The target is 50S ribosomal protein L35Ae from Conexivisphaera calida.

Target sequence: MGPSMRAIIVGYRRGPGKIYQDVALVRVLSWDRSTDLRGWNVVAVDAKGNRYEGIVIRRHGNGDVVRVRFKPNLPGQMIGHPVDMQPGPNMKAN

Starting nanobody, numbered sequentially along the chain: QVQLVESGGGLVQPGGSLRLSCAASGISIRGNMMGWYRQAPGKQRELVARSYRLGGTDYADSVKGRFTISRDNDKSTVYLQMNSLKPEDTAVYYCNIVYFDLDTEEFYDSWGQGTQVTVSS

A model of the two together, with the target as the first chain:
Amino acid sequence: MGPSMRAIIVGYRRGPGKIYQDVALVRVLSWDRSTDLRGWNVVAVDAKGNRYEGIVIRRHGNGDVVRVRFKPNLPGQMIGHPVDMQPGPNMKAN
Amino acid sequence: QVQLVESGGGLVQPGGSLRLSCAASGISIRGNMMGWYRQAPGKQRELVARSYRLGGTDYADSVKGRFTISRDNDKSTVYLQMNSLKPEDTAVYYCNIVYFDLDTEEFYDSWGQGTQVTVSS
Repeated sequence: MGPSMRAIIVGYRRGPGKIYQDVALVRVLSWDRSTDLRGWNVVAVDAKGNRYEGIVIRRHGNGDVVRVRFKPNLPGQMIGHPVDMQPGPNMKAN
Repeated sequence: QVQLVESGGGLVQPGGSLRLSCAASGISIRGNMMGWYRQAPGKQRELVARSYRLGGTDYADSVKGRFTISRDNDKSTVYLQMNSLKPEDTAVYYCNIVYFDLDTEEFYDSWGQGTQVTVSS
């Protein structure tokens, strides 16, 4: 178990008719931006308890936003939702 | 090459129990989402149970309290314990893995060939 970060879904990257099947944009709170978040796990749970798991694929721009691919795909009503982020299995201090 | 092989199906009386196994090769199940689905004749394949990558489980309403998904990462095997079986549980049961490839940046599915469960008096 390693440190976790909180984040917020702020949008989707592409494309007409498939917005919710592409890539989510996630703003990472309190990220010092020195940590490489590629491969990190992202968890979203909606109000009905439906669980969506994602993996960070890369930075989006030069700020505090990362691109996350989710499975299952996020519904549109998740924009603005808080999510939890945590490192993959090998990210612990050993 | 990711492969899943189900076993443990068979004929059982109503109220009986079965334990299905799904052995994975070509991939570790650790850190991957695993699931059991079923398909009865003339019906669409439906989710039965899901074991999430980061912990937690999810069950179809029709099986809650009767079925339990679990995994043994050392044996690369996921299980479905099926108790209090009913005739409507009769179906082919399929194992599913969802895994991520960092090079392609995509999630992928793989499926087993299925194991028949028949609940009949």

All structures and outcomes here are computed predictions, untested by experiment.

The first round makes Y52I and L54N in the binder's CDR2. Y52 lies against target R51 and E53, while L54 touches N41 and E53 and hydrogen bonds to E53 through the backbone. Relative to the baseline, the starting design, the pair makes the predicted interaction much weaker. No reliable binding mode emerges. Losing the ring or making the leucine polar could each disturb the fit around target E53.

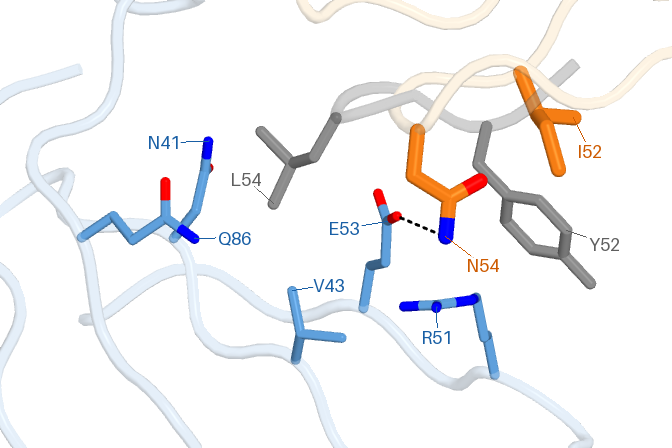
Y52I and L54N near target N41, R51 and E53, with old side chains in gray, new ones in orange and target residues in blue. Throughout, dashed lines are the polar contacts of just the one model drawn; the description keeps to bonds found in a majority of the models.

Next come R53I in CDR2 and V98L in CDR3. Binder R53 forms a salt bridge and a backbone hydrogen bond with target E53, hydrogen bonds to N41 and the G54 backbone, and touches I55. V98 meets target K71. With both applied, binding is presumably maintained, and the baseline stays. I53 keeps the backbone bond and touches target P89, while L98 has no steady partner. Binder M33, L54 and L102 gain contacts with target K71, Q86 and K92, respectively, though F107 leaves I55. The new packing may offset the lost polar bonds.

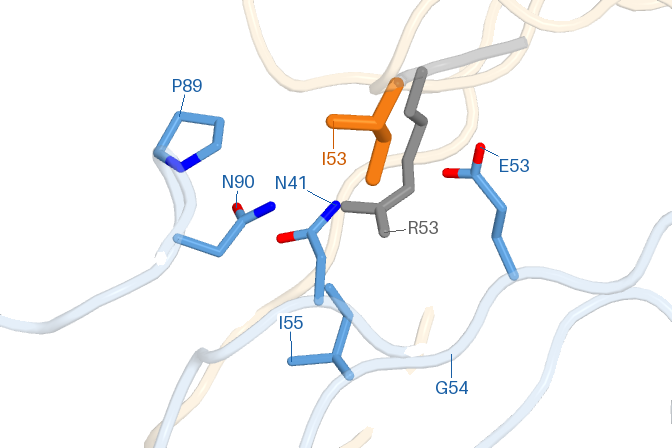
R53I with target N41, E53, G54, I55 and P89.

Round three pairs R53D with F107L, replacing the arginine that bridges to target E53 and a CDR3 ring that rests on target I55, R69, F70 and K71. Judged against the baseline, the variant's predicted hold is far looser. It cannot be placed with confidence. Aspartate would face the like charge of E53, and leucine may cover the ring's patch less well, but their effects cannot be separated.

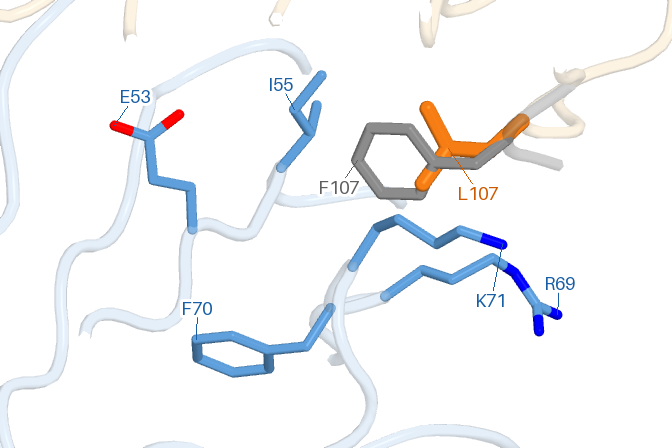
F107L, laid onto the earlier design's pose, with target I55, R69, F70 and K71.

R53N then changes the arginine alone, with its links to target N41, E53, G54 and I55. This greatly weakens predicted affinity, leaving no dependable pose. Asparagine plausibly offers neither arginine's reach and charge nor the nonpolar packing seen with isoleucine.

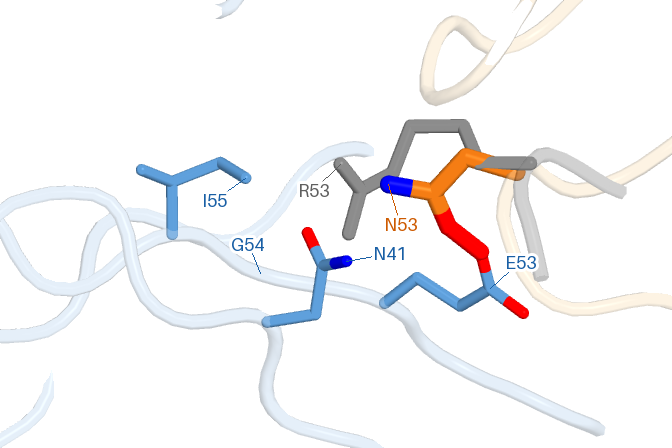
R53N with target N41, E53, G54 and I55.

Round five makes E105D and E106Y in CDR3. E105 touches target I57, forms a salt bridge with R58 and makes a backbone hydrogen bond to R69, while E106 pairs with the charge of R69. Given these replacements, the variant is expected to surpass the baseline, and both are carried forward. D105 keeps the I57 and R69 contacts but moves its salt bridge to target R38, and Y106 lies against R69. The shorter acid may be better placed, and an aromatic face suits arginine's flat guanidinium group. Either could supply the gain.

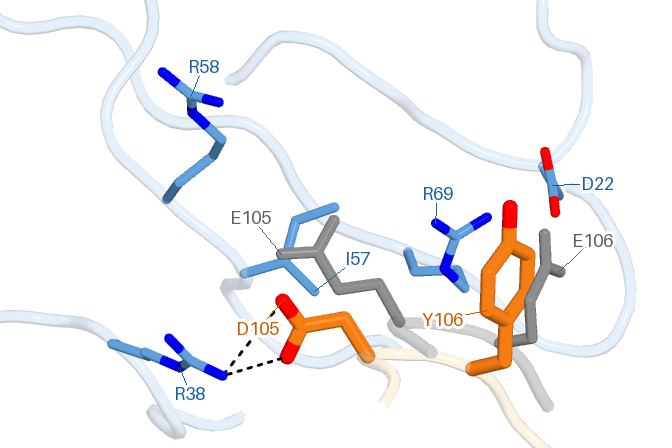
E105D and E106Y with target R38, I57, R58 and R69.

L102Y follows, also in CDR3, where the leucine makes a backbone hydrogen bond to target R38 and touches K92. Relative to the baseline, it makes the modelled interaction stronger, and it is kept. Y102 preserves the backbone bond and meets target M91. The broader ring may offer more packing surface, although the M91 contact does not persist in later models.

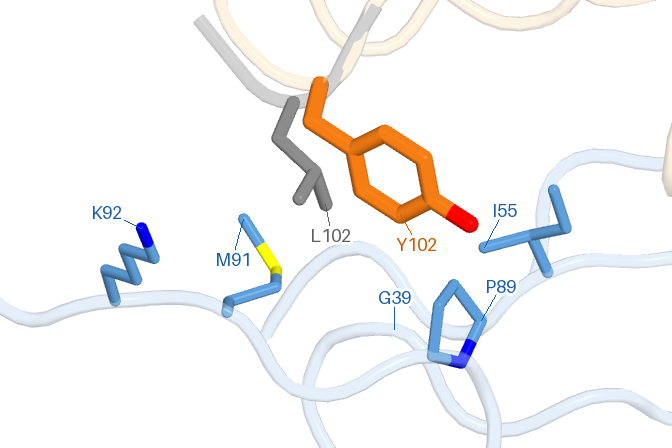
L102Y with target G39, I55, M91 and K92.

Round seven combines Y52N and F107K. The binder's Y52 ring covers target R51 and E53, and its F107 ring covers I55, R69, F70 and K71. With these applied, binding is presumably much reduced. No convincing pose is found. Both aromatic surfaces are gone, and the lysine would sit beside the positive R69 and K71, so there is more than one likely cause.

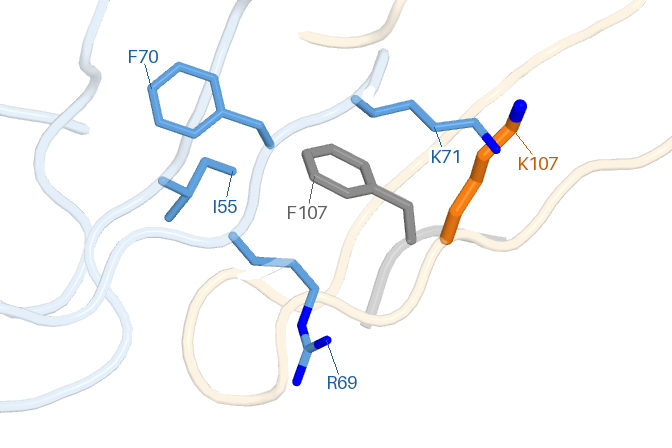
F107K, laid onto the earlier design's pose, with target I55, R69, F70 and K71.

G55N adds a side chain in CDR2, where the glycine only grazes target R51 and E53. Judged against the baseline, the predicted hold is neither firmer nor looser, and glycine stays. Binder N55 and L54 now make backbone hydrogen bonds to target R51, and Y102 touches K92. There seems to be room for an amide here, though the added contacts bring no clear benefit.

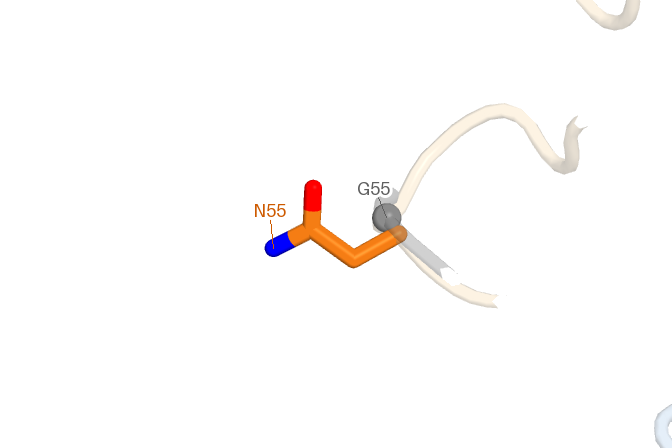
G55N, with no target residue close enough to be drawn.

Round nine tries G55D with F107M, changing that lightly engaged glycine and the ring on target I55, R69, F70 and K71. The pair sharply weakens predicted affinity, and the binder finds no well-defined position. Flexible methionine may be a poor substitute for a flat ring, but the aspartate could also be repelled by target E53.

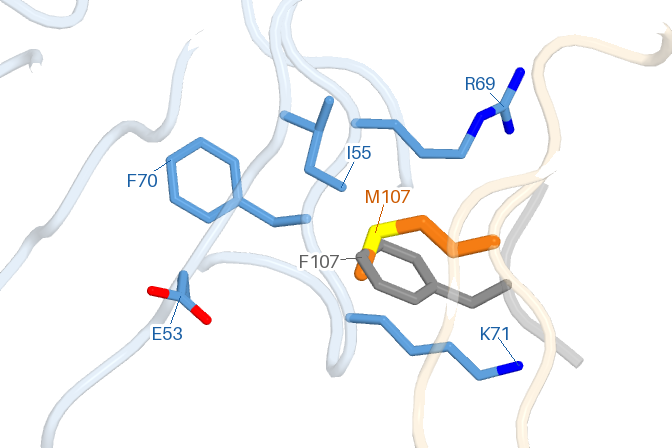
F107M with target E53, I55, R69, F70 and K71.

R30S and G55Q come next. Binder R30, in CDR1, has no steady target contact, and G55 just brushes target R51 and E53. Given both, the variant is expected to bind better than the baseline, and it takes over. Q55 makes a backbone hydrogen bond to R51, while S30 remains unengaged. Asparagine made that bond without a gain, so the contacts do not explain this result, and neither replacement can take the credit alone.

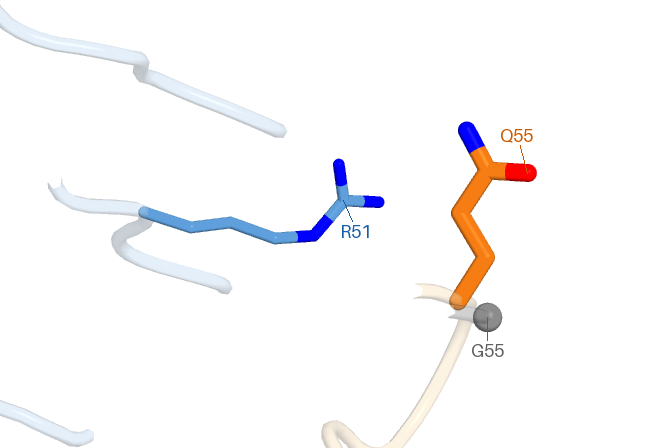
G55Q with target R51.

Round eleven makes D103E, at a CDR3 residue without a regular partner on the target. Relative to the baseline, the predicted interaction is about as strong, and aspartate is retained. E103 finds no steady partner either, as one might expect when the same charge is extended slightly at an unengaged position.

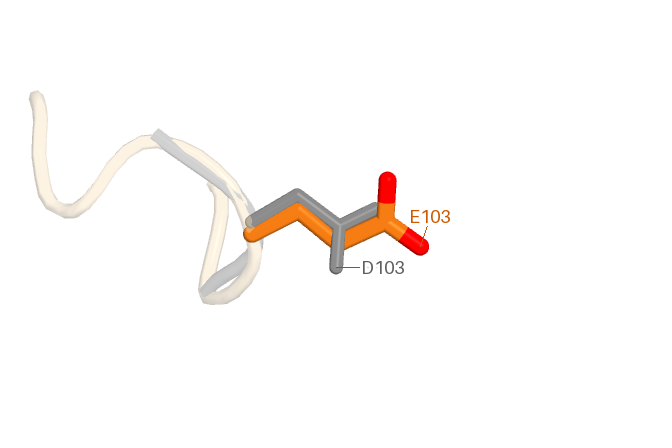
D103E, with no target residue near enough to be shown.

Y52D and L54H return to CDR2. Y52 lies on target R51 and E53 and by now also hydrogen bonds to the R51 backbone. L54 touches target N41 and E53, with its backbone bond to E53. With the pair applied, binding is presumably greatly reduced. The pose shifts: D52 forms a salt bridge with R51 but sits close to the like charge of E53, and H54 hydrogen bonds to N41 and Q86. The backbone bonds from binder positions 54 and 55 disappear. The new polar contacts apparently cannot make up for the disturbed fit along the target strand.

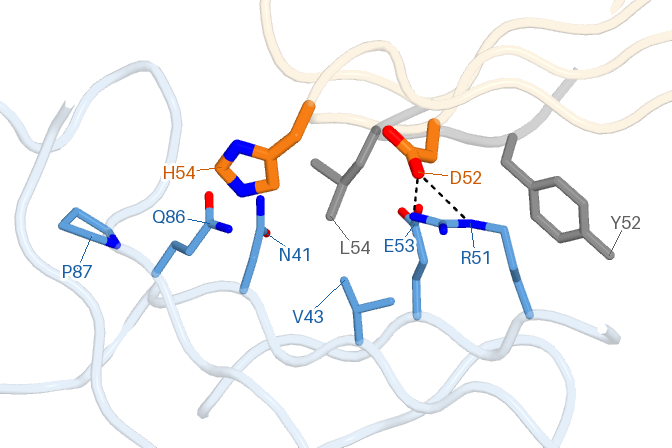
Y52D and L54H with target N41, R51, E53 and Q86.

Round thirteen is R53K, at the arginine that ties together target N41, E53, G54 and I55. Judged against the baseline, the modelled hold is far looser. K53 still hydrogen bonds to N41 and touches E53, but the salt bridge and the other hydrogen bonds are lost, and binder L54 also lets go of E53. Positive charge alone seems insufficient. Lysine probably reproduces neither the guanidinium's spread of hydrogen bonds nor isoleucine's alternative packing.

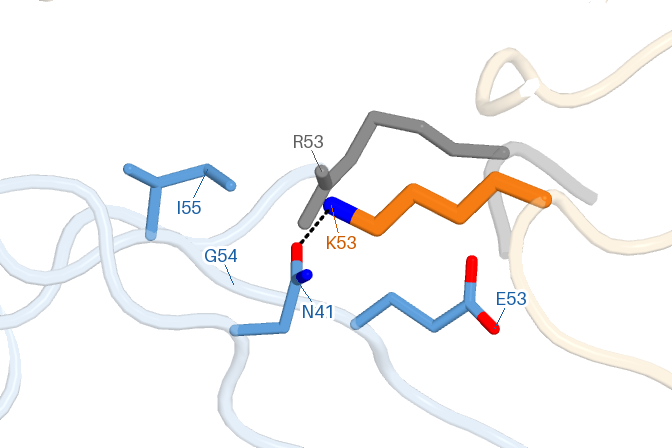
R53K with target N41, E53, G54 and I55.

L54M and Y106D then alter both loops, replacing the leucine on target N41 and E53 and the tyrosine on R69. Given these, the variant is expected to fall far short of the baseline. M54 keeps the backbone bond to E53 and touches N41 and Q86, D106 forms salt bridges with target K18 and R69, and binder R53 gains packing against E53. These contacts look favorable and do not account for so large a drop, though losing the ring on R69 may contribute.

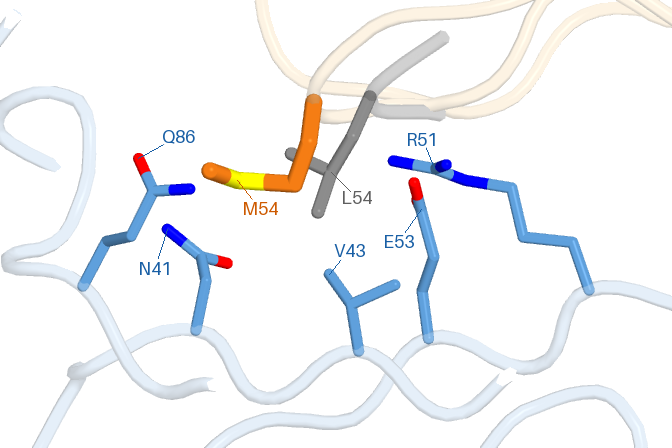
L54M with target N41, V43, R51, E53 and Q86.

Round fifteen makes D105E and Y106E, restoring the original glutamates. D105 bridges to target R38, touches I57 and has a backbone bond to R69, the residue against which Y106 rests. The reversal weakens predicted affinity. E105 switches back to R58 while keeping its I57 and R69 contacts, E106 scarcely reaches R69, and binder Y102 loses its backbone bond to R38. This agrees with round five and suggests that the aspartate and tyrosine pair helps seat CDR3 against R38 and R69.

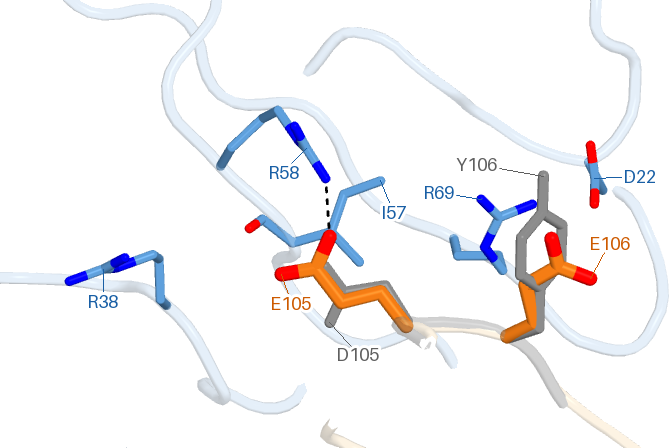
D105E and Y106E with target R38, I57, R58 and R69.

L54G and Y102V shrink two binder side chains. L54 touches target N41 and E53 and has its backbone bond to E53, while Y102 has a backbone bond to target R38. Relative to the baseline, they make the predicted interaction much weaker. V102 keeps its bond, but the glycine hardly meets E53, and binder R53 loses its salt bridge. The leucine may brace CDR2 for its neighbor, although the loss of the tyrosine could also matter.

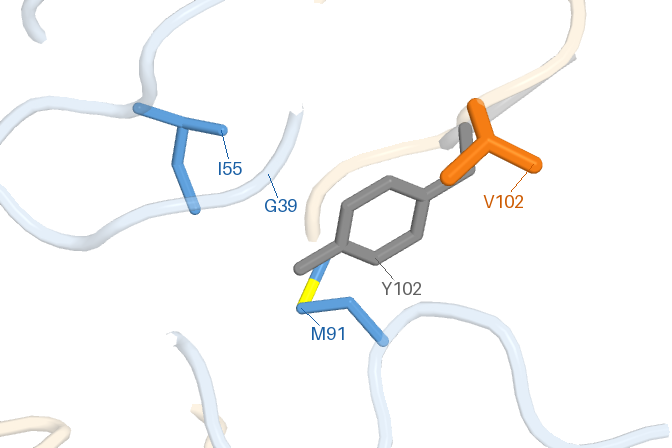
Y102V with target G39, I55 and M91.

The best design overall is the one from round ten, carrying R30S, G55Q, L102Y, E105D and E106Y. It is predicted to bind far better than the starting nanobody, with moderate confidence in the modelled interface.

Final sequence: QVQLVESGGGLVQPGGSLRLSCAASGISISGNMMGWYRQAPGKQRELVARSYRLQGTDYADSVKGRFTISRDNDKSTVYLQMNSLKPEDTAVYYCNIVYFDYDTDYFYDSWGQGTQVTVSS

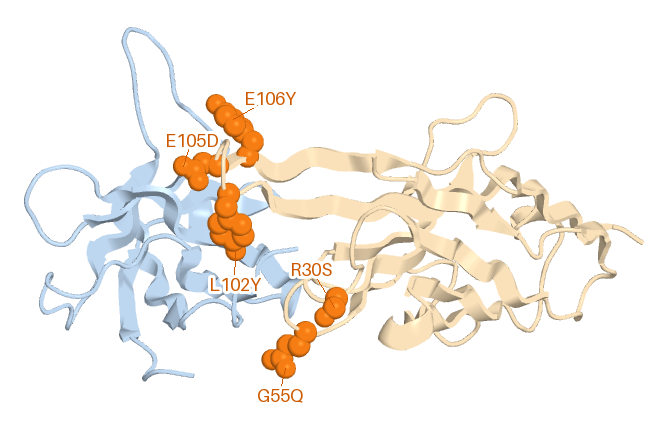
The whole final complex, with the target in pale blue, the binder in pale orange and the side chains that differ from the start as orange spheres.

The predictions favor a binder that grips the target's strands with two loops. In CDR2, they favor an aromatic at 52 over target R51 and E53, and leucine at 54 against N41 and E53, with backbone hydrogen bonds securing the loop. Position 53 is well served by arginine reaching N41, E53 and G54. Isoleucine is tolerated there alongside V98L, whereas lysine and asparagine are strongly disfavored. Position 55 accepts a neutral amide.

In CDR3, the predictions favor phenylalanine at 107 on target I55, R69, F70 and K71, flanked by V98 on K71 and F100 on I55 and I57, though F100 is never varied. They also prefer tyrosine to leucine at 102, and an aspartate at 105 bridging to target R38 together with a tyrosine at 106 on R69.

The changes to avoid are removing the rings at binder 52 and 107, replacing L54, and swapping Y106 for an acid. Every such variant fares worse, although each carries a second replacement. Even on this highly charged surface, the models tend to prefer close packing and intact backbone hydrogen bonds to extra salt bridges.